# Mutating a nanobody against a Striga protein

The target is a 3-N-acetylglucosaminyltransferase family protein from Striga, or possibly one domain of it: MARGKITLLPLSTLIILLLTSHTQGDERACAPTITQRLTGYAIMGNPQWEVTIWMGCHCDIYNLVVSCAFFGSTDPKTNPGIIQKYVENLCLINQGYPLYGYMAYKFTYAWHRVEMTPDLFELNCTNY

The starting nanobody is: EVQLVESGGGLVQAGGSLRLSCVASGITSNHFLIAWYRQPPGNERDWVATILSSGSRYADSVKGRFTVSRDNAKNTLYLQMNSLEPEDTATYYCWDVRRNIWGQGTLVTVSS

The two are predicted to dock like this:
């Protein structure tokens, strides 16, 4: 029993777990990155910002919620399908639909700069 | 096609506890964002709590007293409410933000 059971789960199983753990650790480190830049345009007196949300891995993000204290926009291209106030100081991105890995998701808004950081989300890394 | 049904409300003394349930039916995916809200008598609906796999968030008025949890196998959200105060008296709702769908609500009354 002990010889047979332990022999079936020896060093190779440990190596696989370590490799898998390292890979999953990289996937857990695949938190979305949010950056913003001024476009150089203004809309109704408010500077326009381009937001880029990016994942440097193959995981998809579902139900992405970002901090967005006092978010607003005078940019007519900004709409609830892209970003909408959800609850106090939190905004829902893309109506919770997936943002796909290795693809940039971009949108604009026109307001004072709103600090946006990822707050709540779900990752799905089973597509690969 | 998605329906939300809350349950577990009732009358409780101040300092007591209740556990609410929100069952989501008609779901074809686990990618729903469902949050707890409450509507005190004569007031607007206020956010209470949200949970996703990455964590949970709470309104300041309930932090430390309420705990939200989720059972994905049953498509059910729970709200454990401890140290209840009369100000917690409200109808409690689940909200599916993507579909803008509310449940029917469950009444919680906290007596002094």
């Amino acid at each position: 029993m002990a010889r047979g059971k332990i022999t079936l789960l020896p060093l190779s199983t440990l190596i696989i777990l370590l490799l898998t753990s390292h890979t999953q650790g990289d996937e857990r480190a695949c938190a979305p990155t949010i950056t913003q830049r001024l476009t150089g345009y203004a809309i109704m007196g408010n500077p326009q910002w381009e937001v880029t949300i990016w994942m440097g891995c193959h995981c998809d993000i579902y139900n992405l919620v970002v901090s967005c204290a006092f978010f607003g926009s005078t940019d007519p291209k900004t709409n609830p399908g892209i970003i909408q106030k959800y609850v106090e100081n939190l905004c829902l991105i893309n109506q919770g639909y997936p943002l796909y890995g290795y693809m940039a998701y971009k949108f604009t808004y026109a307001w004072h700069r709103v600090e946006m950081t990822p707050d709540l989300f779900e990752l799905n890394c089973t597509n690969y | 096609e998605v329906q939300l049904v809350e349950s577990g409300g009732g009358l409780v003394q101040a300092g007591g506890s209740l556990r609410l349930s929100c069952v989501a039916s008609g779901i074809t995916s686990n990618h729903f964002l469902i949050a707890w809200y409450r509507q005190p008598p004569g007031n607007e609906r206020d956010w209470v709590a949200t949970i996703l796999s990455s964590g949970s968030r709470y309104a300041d008025s309930v932090k430390g007293r309420f705990t939200v949890s989720r059972d994905n196998a049953k498509n059910t959200l729970y709200l454990q409410m401890n140290s209840l105060e009369p100000e917690d008296t409200a109808t409690y709702y689940c909200w599916d933000v993507r579909r803008n769908i509310w449940g029917q609500g469950t009444l919680v009354t906290v007596s002094s």

The site lies mostly on target strands and includes Y86, V87 and L92, the stretch from D119 to N124, and Y62 with the loop residue N63. The nanobody meets it with all three CDR loops and some framework. Numbering is sequential along each chain, not an antibody scheme.

Every structure and outcome here comes from computer prediction, with nothing measured in an assay. Each mutant is built on and compared with the template, the best design so far.

## A35L and L52F

What happens when two nanobody side chains grow together? A35 in CDR1 grazes target Y86, while L52 in CDR2 rests against target N63, L120, F121 and E122.

Computed binding goes down sharply, and no reliable complex emerges. Crowding is plausible, though this mutant cannot separate the two mutations.

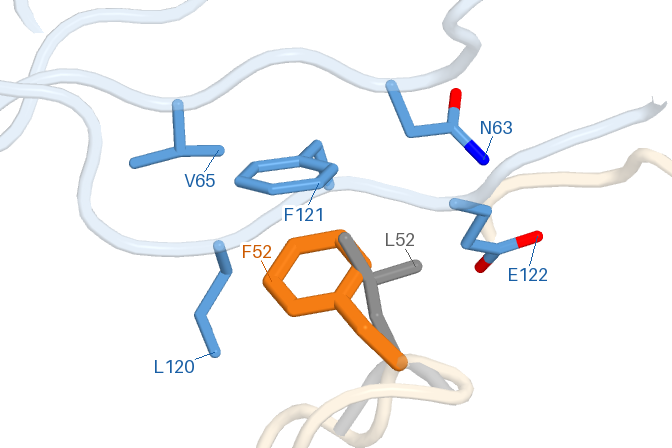
L52F near target N63, V65 and L120 to E122, with the old side chain gray, the new one orange and target residues blue. These views use one predicted model apiece and draw its polar contacts as dashes; the description keeps to bonds found in a majority of the models.

## S53N and S54G

How does CDR2 respond to replacing both serines? S53 only brushes target F121 and E122, and S54 hydrogen-bonds to the F121 backbone.

The predicted effect is strongly negative, with no dependable pose. Glycine cannot make that side-chain bond, but asparagine may also contribute.

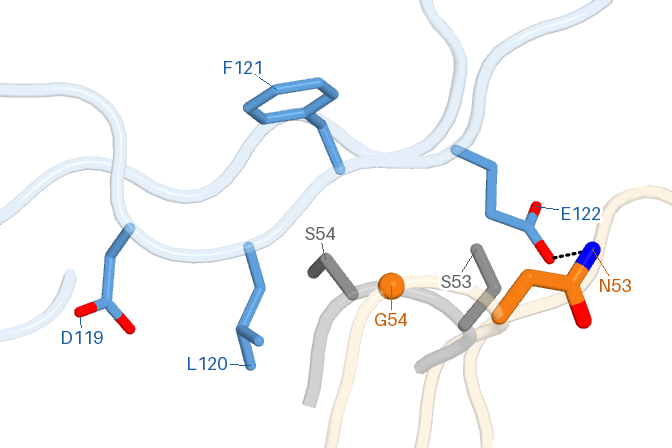
S53N and S54G beside target D119 to E122.

## S54G

What does glycine do alone, replacing the serine that bonds to the target F121 backbone?

This is a much poorer predicted binder, again without a credible pose. S54G suffices for the drop, probably because it removes an anchoring hydroxyl and loosens the loop.

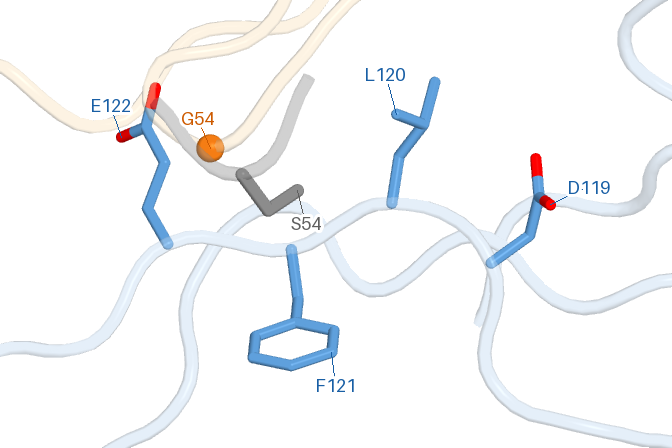
S54G laid onto the template's pose, near target D119 to E122.

## L33N

Can a polar amide replace L33, the CDR1 leucine lying against target Y86 and L92?

Computed binding falls steeply, and the nanobody is not reliably placed. Asparagine is presumably a poor partner for these largely nonpolar side chains.

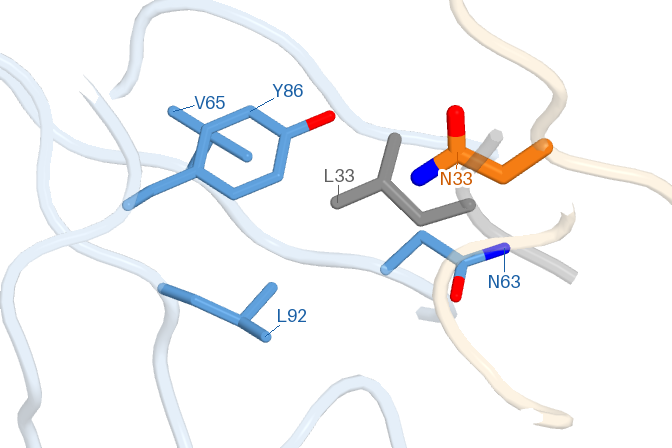
L33N near target N63, V65, Y86 and L92.

## L52Y

How does tyrosine fare in place of L52, which nestles between target N63 and L120 to E122?

The mutant is a far poorer predicted binder, with no trustworthy pose. A rigid ring may not fit the space that leucine occupies.

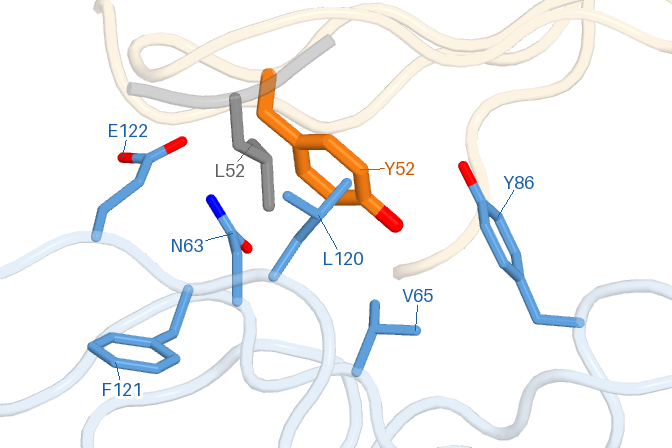
L52Y among target N63, V65, Y86 and L120 to E122.

## L33Y

What if tyrosine takes over the contact between L33 and target Y86 and L92?

The predicted effect is heavily negative, and the binding mode is uncertain. The ring's bulk or its hydroxyl may be hard to accommodate on this template.

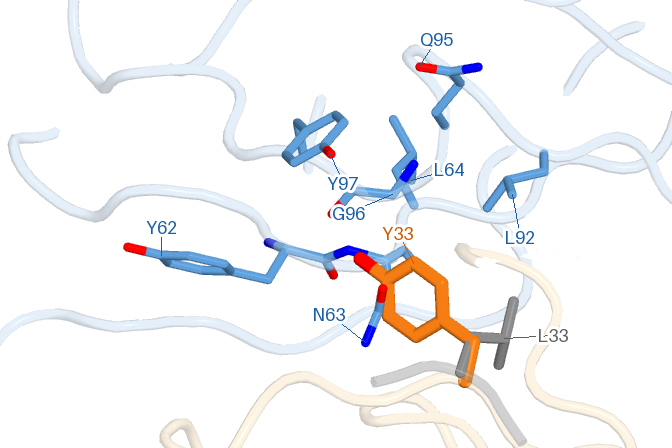
L33Y laid onto the template's pose, near target Y62, N63, L92 and Q95 to Y97.

## S53R

Does arginine suit position 53, where serine only skims target F121 and the acidic E122?

Computed binding drops a long way, leaving no convincing complex. A nearby acid does not guarantee a salt bridge, and nanobody R70 already pairs with E122, so a further positive charge may be unwelcome.

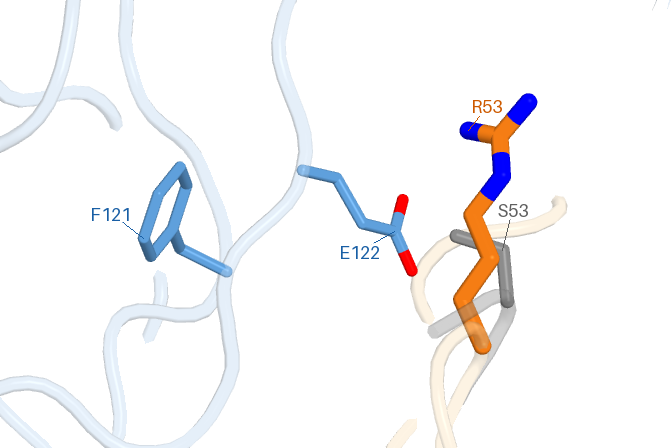
S53R beside target F121 and E122.

## S54T

What comes of adding a methyl group to S54, whose hydroxyl bonds to the target F121 backbone?

Computed binding goes up, and this mutant becomes the template. T54 keeps the bond and also presses against target F121 and E27, while nanobody S53 gains a hydrogen bond to E27. Threonine seems to preserve the anchor that glycine loses while adding contact surface.

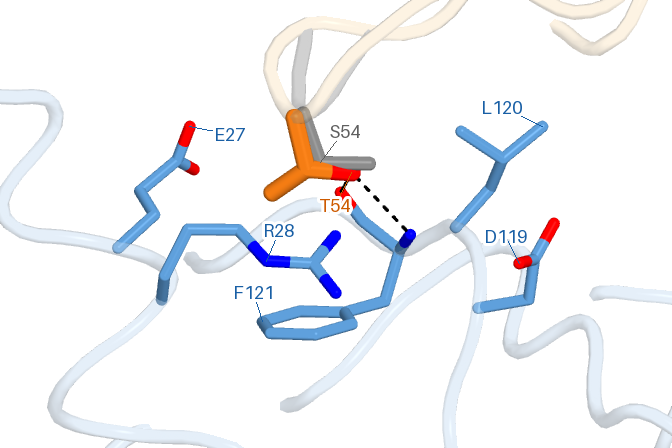
S54T with target E27, R28 and D119 to F121.

## T50Y and L52F

How does the T54 template take a pair of aromatic rings in CDR2? T50 touches and hydrogen-bonds to target Y86, and L52 contacts target N63 and L120 to E122.

The predicted effect is severely negative, with no settled pose. Either ring could crowd the interface, and tyrosine is unlikely to reproduce threonine's short-range bond.

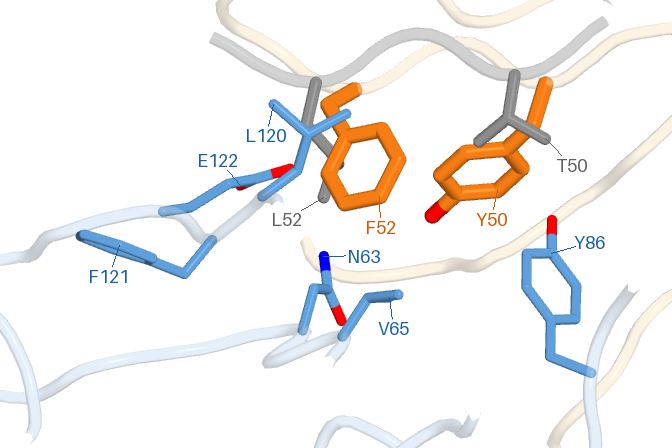
T50Y and L52F near target N63, V65, Y86 and L120 to E122.

## L33F

What does phenylalanine do at position 33, where leucine now touches target N63 and L92?

It makes a poorer predicted binder. F33 adds contact with target V65 and Y86, and nanobody S53 shifts toward target F121 and E122. However, S53 and T54 lose target E27, and nanobody R98 loses its bond to the target G96 backbone. Fitting the ring apparently costs more elsewhere than it gains.

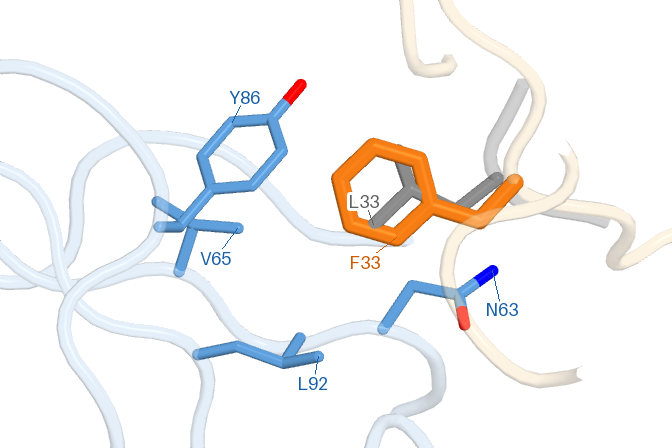
L33F among target N63, V65, Y86 and L92.

## H31Y

Can tyrosine stand in for H31 in CDR1? The histidine leans on target Y62, hydrogen-bonds to target E122, and bonds to target N63 through its own backbone.

Computed binding goes down. Y31 touches target Y62 and P98 but makes neither bond, and the nanobody's links to target E27 and the G96 backbone also vanish. Extra packing at target Y86 and V87 seemingly cannot repay those polar losses.

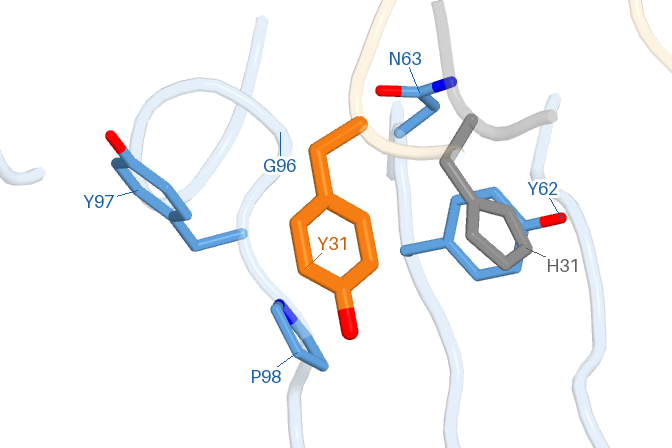
H31Y, with the template laid onto the new pose, near target Y62, N63 and G96 to P98.

## V97L

What follows from lengthening V97, the CDR3 valine resting on target Y86?

The result is a much poorer predicted binder with no reliable placement. Leucine is also hydrophobic, so valine's compact, branched shape probably matters.

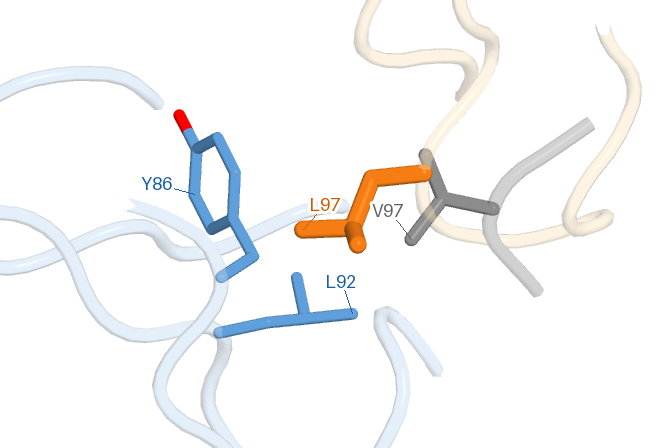
V97L beside target Y86 and L92.

## L52F

How does phenylalanine behave unaccompanied, replacing the leucine that contacts target N63 and L120 to E122?

Computed binding plunges, and no believable complex forms. This mutation alone could account for both earlier double mutants containing it, and with L52Y it suggests that rings fit badly here.

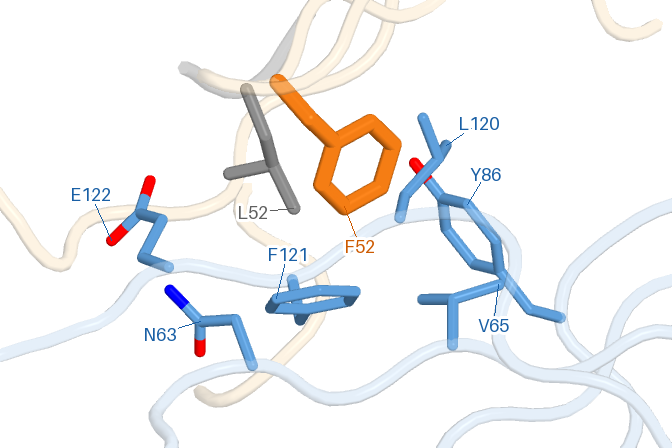
L52F among target N63, V65, Y86 and L120 to E122.

## L33Q and L52K

What if both leucines turn polar? L33 touches target N63 and L92, while L52 meets target N63 and L120 to E122.

The predicted effect is strongly negative, and the pose is unresolved. Burying an amide and a charge is probably costly, though their shares are unknown.

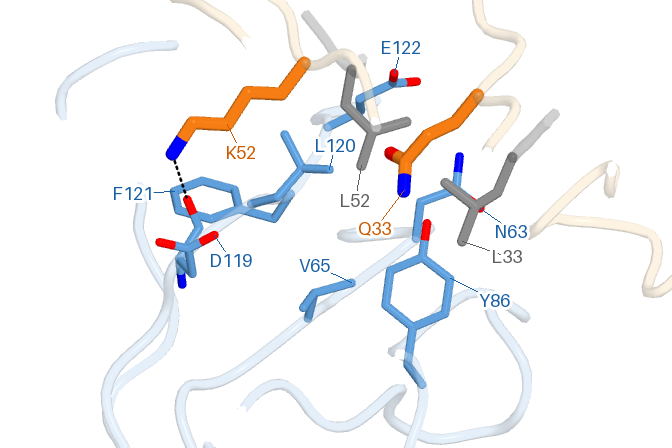
L33Q and L52K near target N63, V65, Y86 and D119 to E122.

## L52M and S53Q

How do methionine and glutamine work side by side? L52 lies against target N63 and L120 to E122, while S53 hydrogen-bonds to target E27 and, through its backbone, to E122.

The pair gives a better predicted binder and joins T54 in the template. M52 keeps leucine's contacts and reaches target V65. Q53 retains the backbone bond, lies along E122 and bonds to the target L123 backbone. Meanwhile the E27 contacts disappear, as do those of nanobody H31 with target E122 and nanobody L33 with target L92. Flexible methionine may fit where rings cannot, and neutral glutamine may reach a useful partner, but neither can be credited alone.

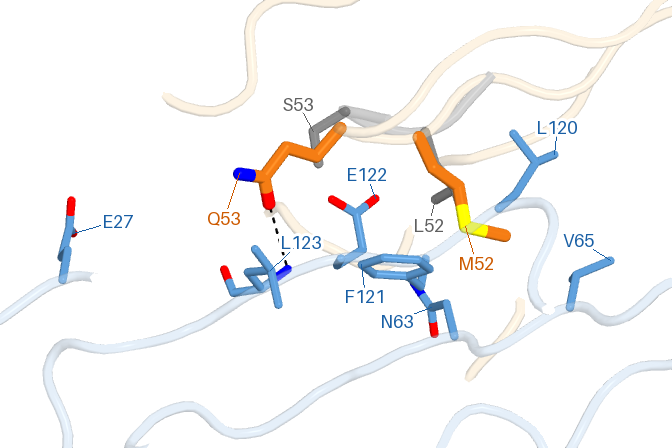
L52M and S53Q with target E27, N63, V65 and L120 to L123.

## G55P

What does proline do in place of G55, a CDR2 residue scarcely in contact with target L120?

Computed binding goes far down, with no dependable pose. So slight a contact does not explain this, but proline may forbid a loop shape that glycine allows.

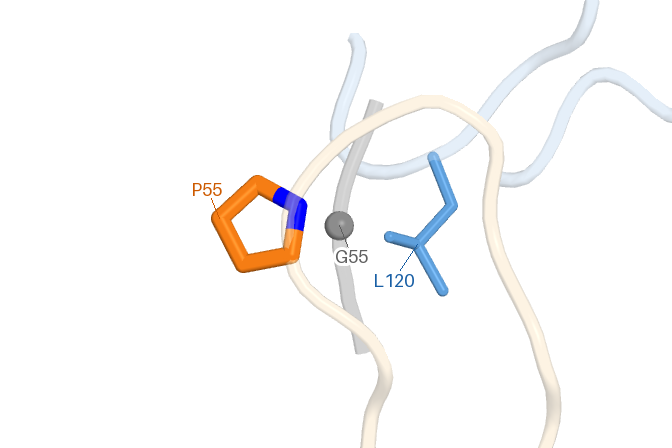
G55P laid onto the template's pose, near target L120.

## L33F alongside M52 and Q53

How does phenylalanine fare on this template, where L33 has no consistent target contact?

The predicted effect is positive, and F33 is carried forward. It touches target N63, V65, Y86 and L92, as it did before. Nanobody V97 gains contact with target Y86 and R98 with target G96, while nanobody W95 leaves Y86 and R98 leaves target Y97. The CDR2 mutations may have shifted the fit, opening a gap that the ring now fills.

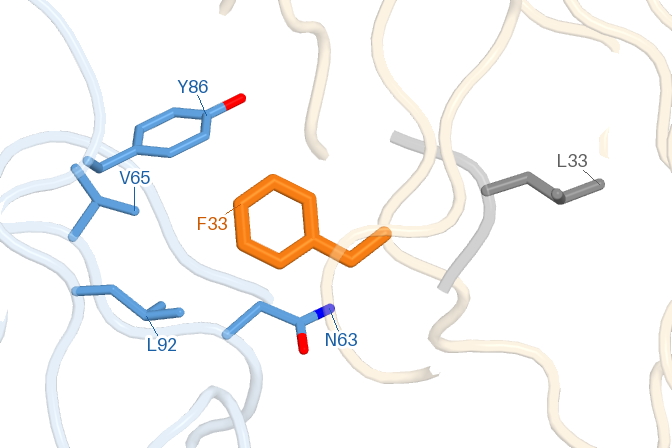
L33F with target N63, V65, Y86 and L92.

## F32Y and V97P

What happens when CDR1 gains a hydroxyl and CDR3 a proline? F32 grazes target N63, and V97 sits against target Y86.

This is a far poorer predicted binder. Y32 remains marginal, P97 has no lasting contact, and nanobody R98 loses target G96. Nanobody D60 does move away from the like-charged target E88, without rescuing the result. Proline distorting CDR3 is the likelier cause, though neither mutation is isolated.

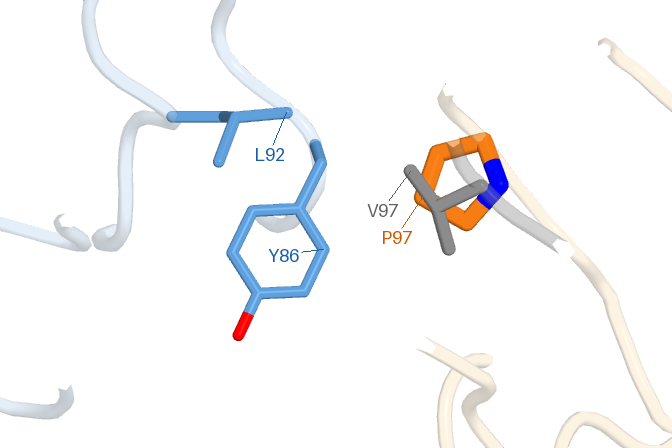
V97P beside target Y86 and L92.

## The best design and what the target favors

The best design carries L33F, L52M, S53Q and S54T: EVQLVESGGGLVQAGGSLRLSCVASGITSNHFFIAWYRQPPGNERDWVATIMQTGSRYADSVKGRFTVSRDNAKNTLYLQMNSLEPEDTATYYCWDVRRNIWGQGTLVTVSS

It is a far better predicted binder than the start, and its modelled interface is moderately confident.

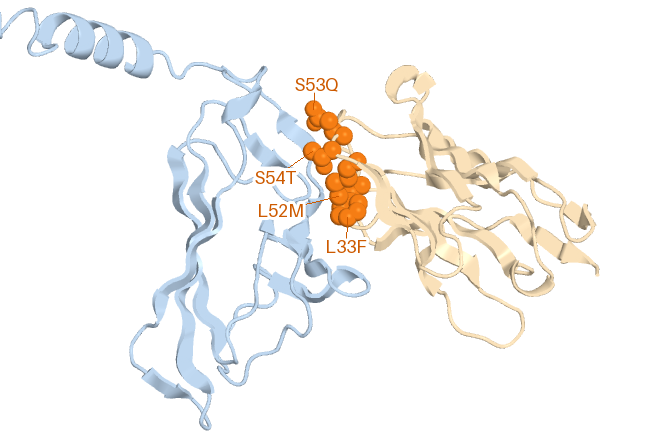
The final complex, with the target pale blue, the nanobody pale orange and the side chains that differ from the start as orange spheres.

Along target L120 to L123, the predictions favor a flexible, nonaromatic hydrophobe at nanobody position 52, glutamine at 53 alongside M52, and a small hydroxyl side chain at 54, preferably threonine. Nanobody R57 and R70 form salt bridges with target D119 and E122, though neither is tested by mutation.

Around target Y86, the predictions favor compact V97 and a nonpolar residue at 33, with phenylalanine helping only once M52 and Q53 are present. T50 supplies a hydrogen bond to Y86, and histidine is preferred to tyrosine at 31, beside target Y62.

The predictions disfavor rings at 52, asparagine or tyrosine at 33, arginine at 53, glycine at 54, proline at 55, and leucine or probably proline at 97. Those preferences can depend on the template, so a rejected mutation may merit another try once nearby residues change.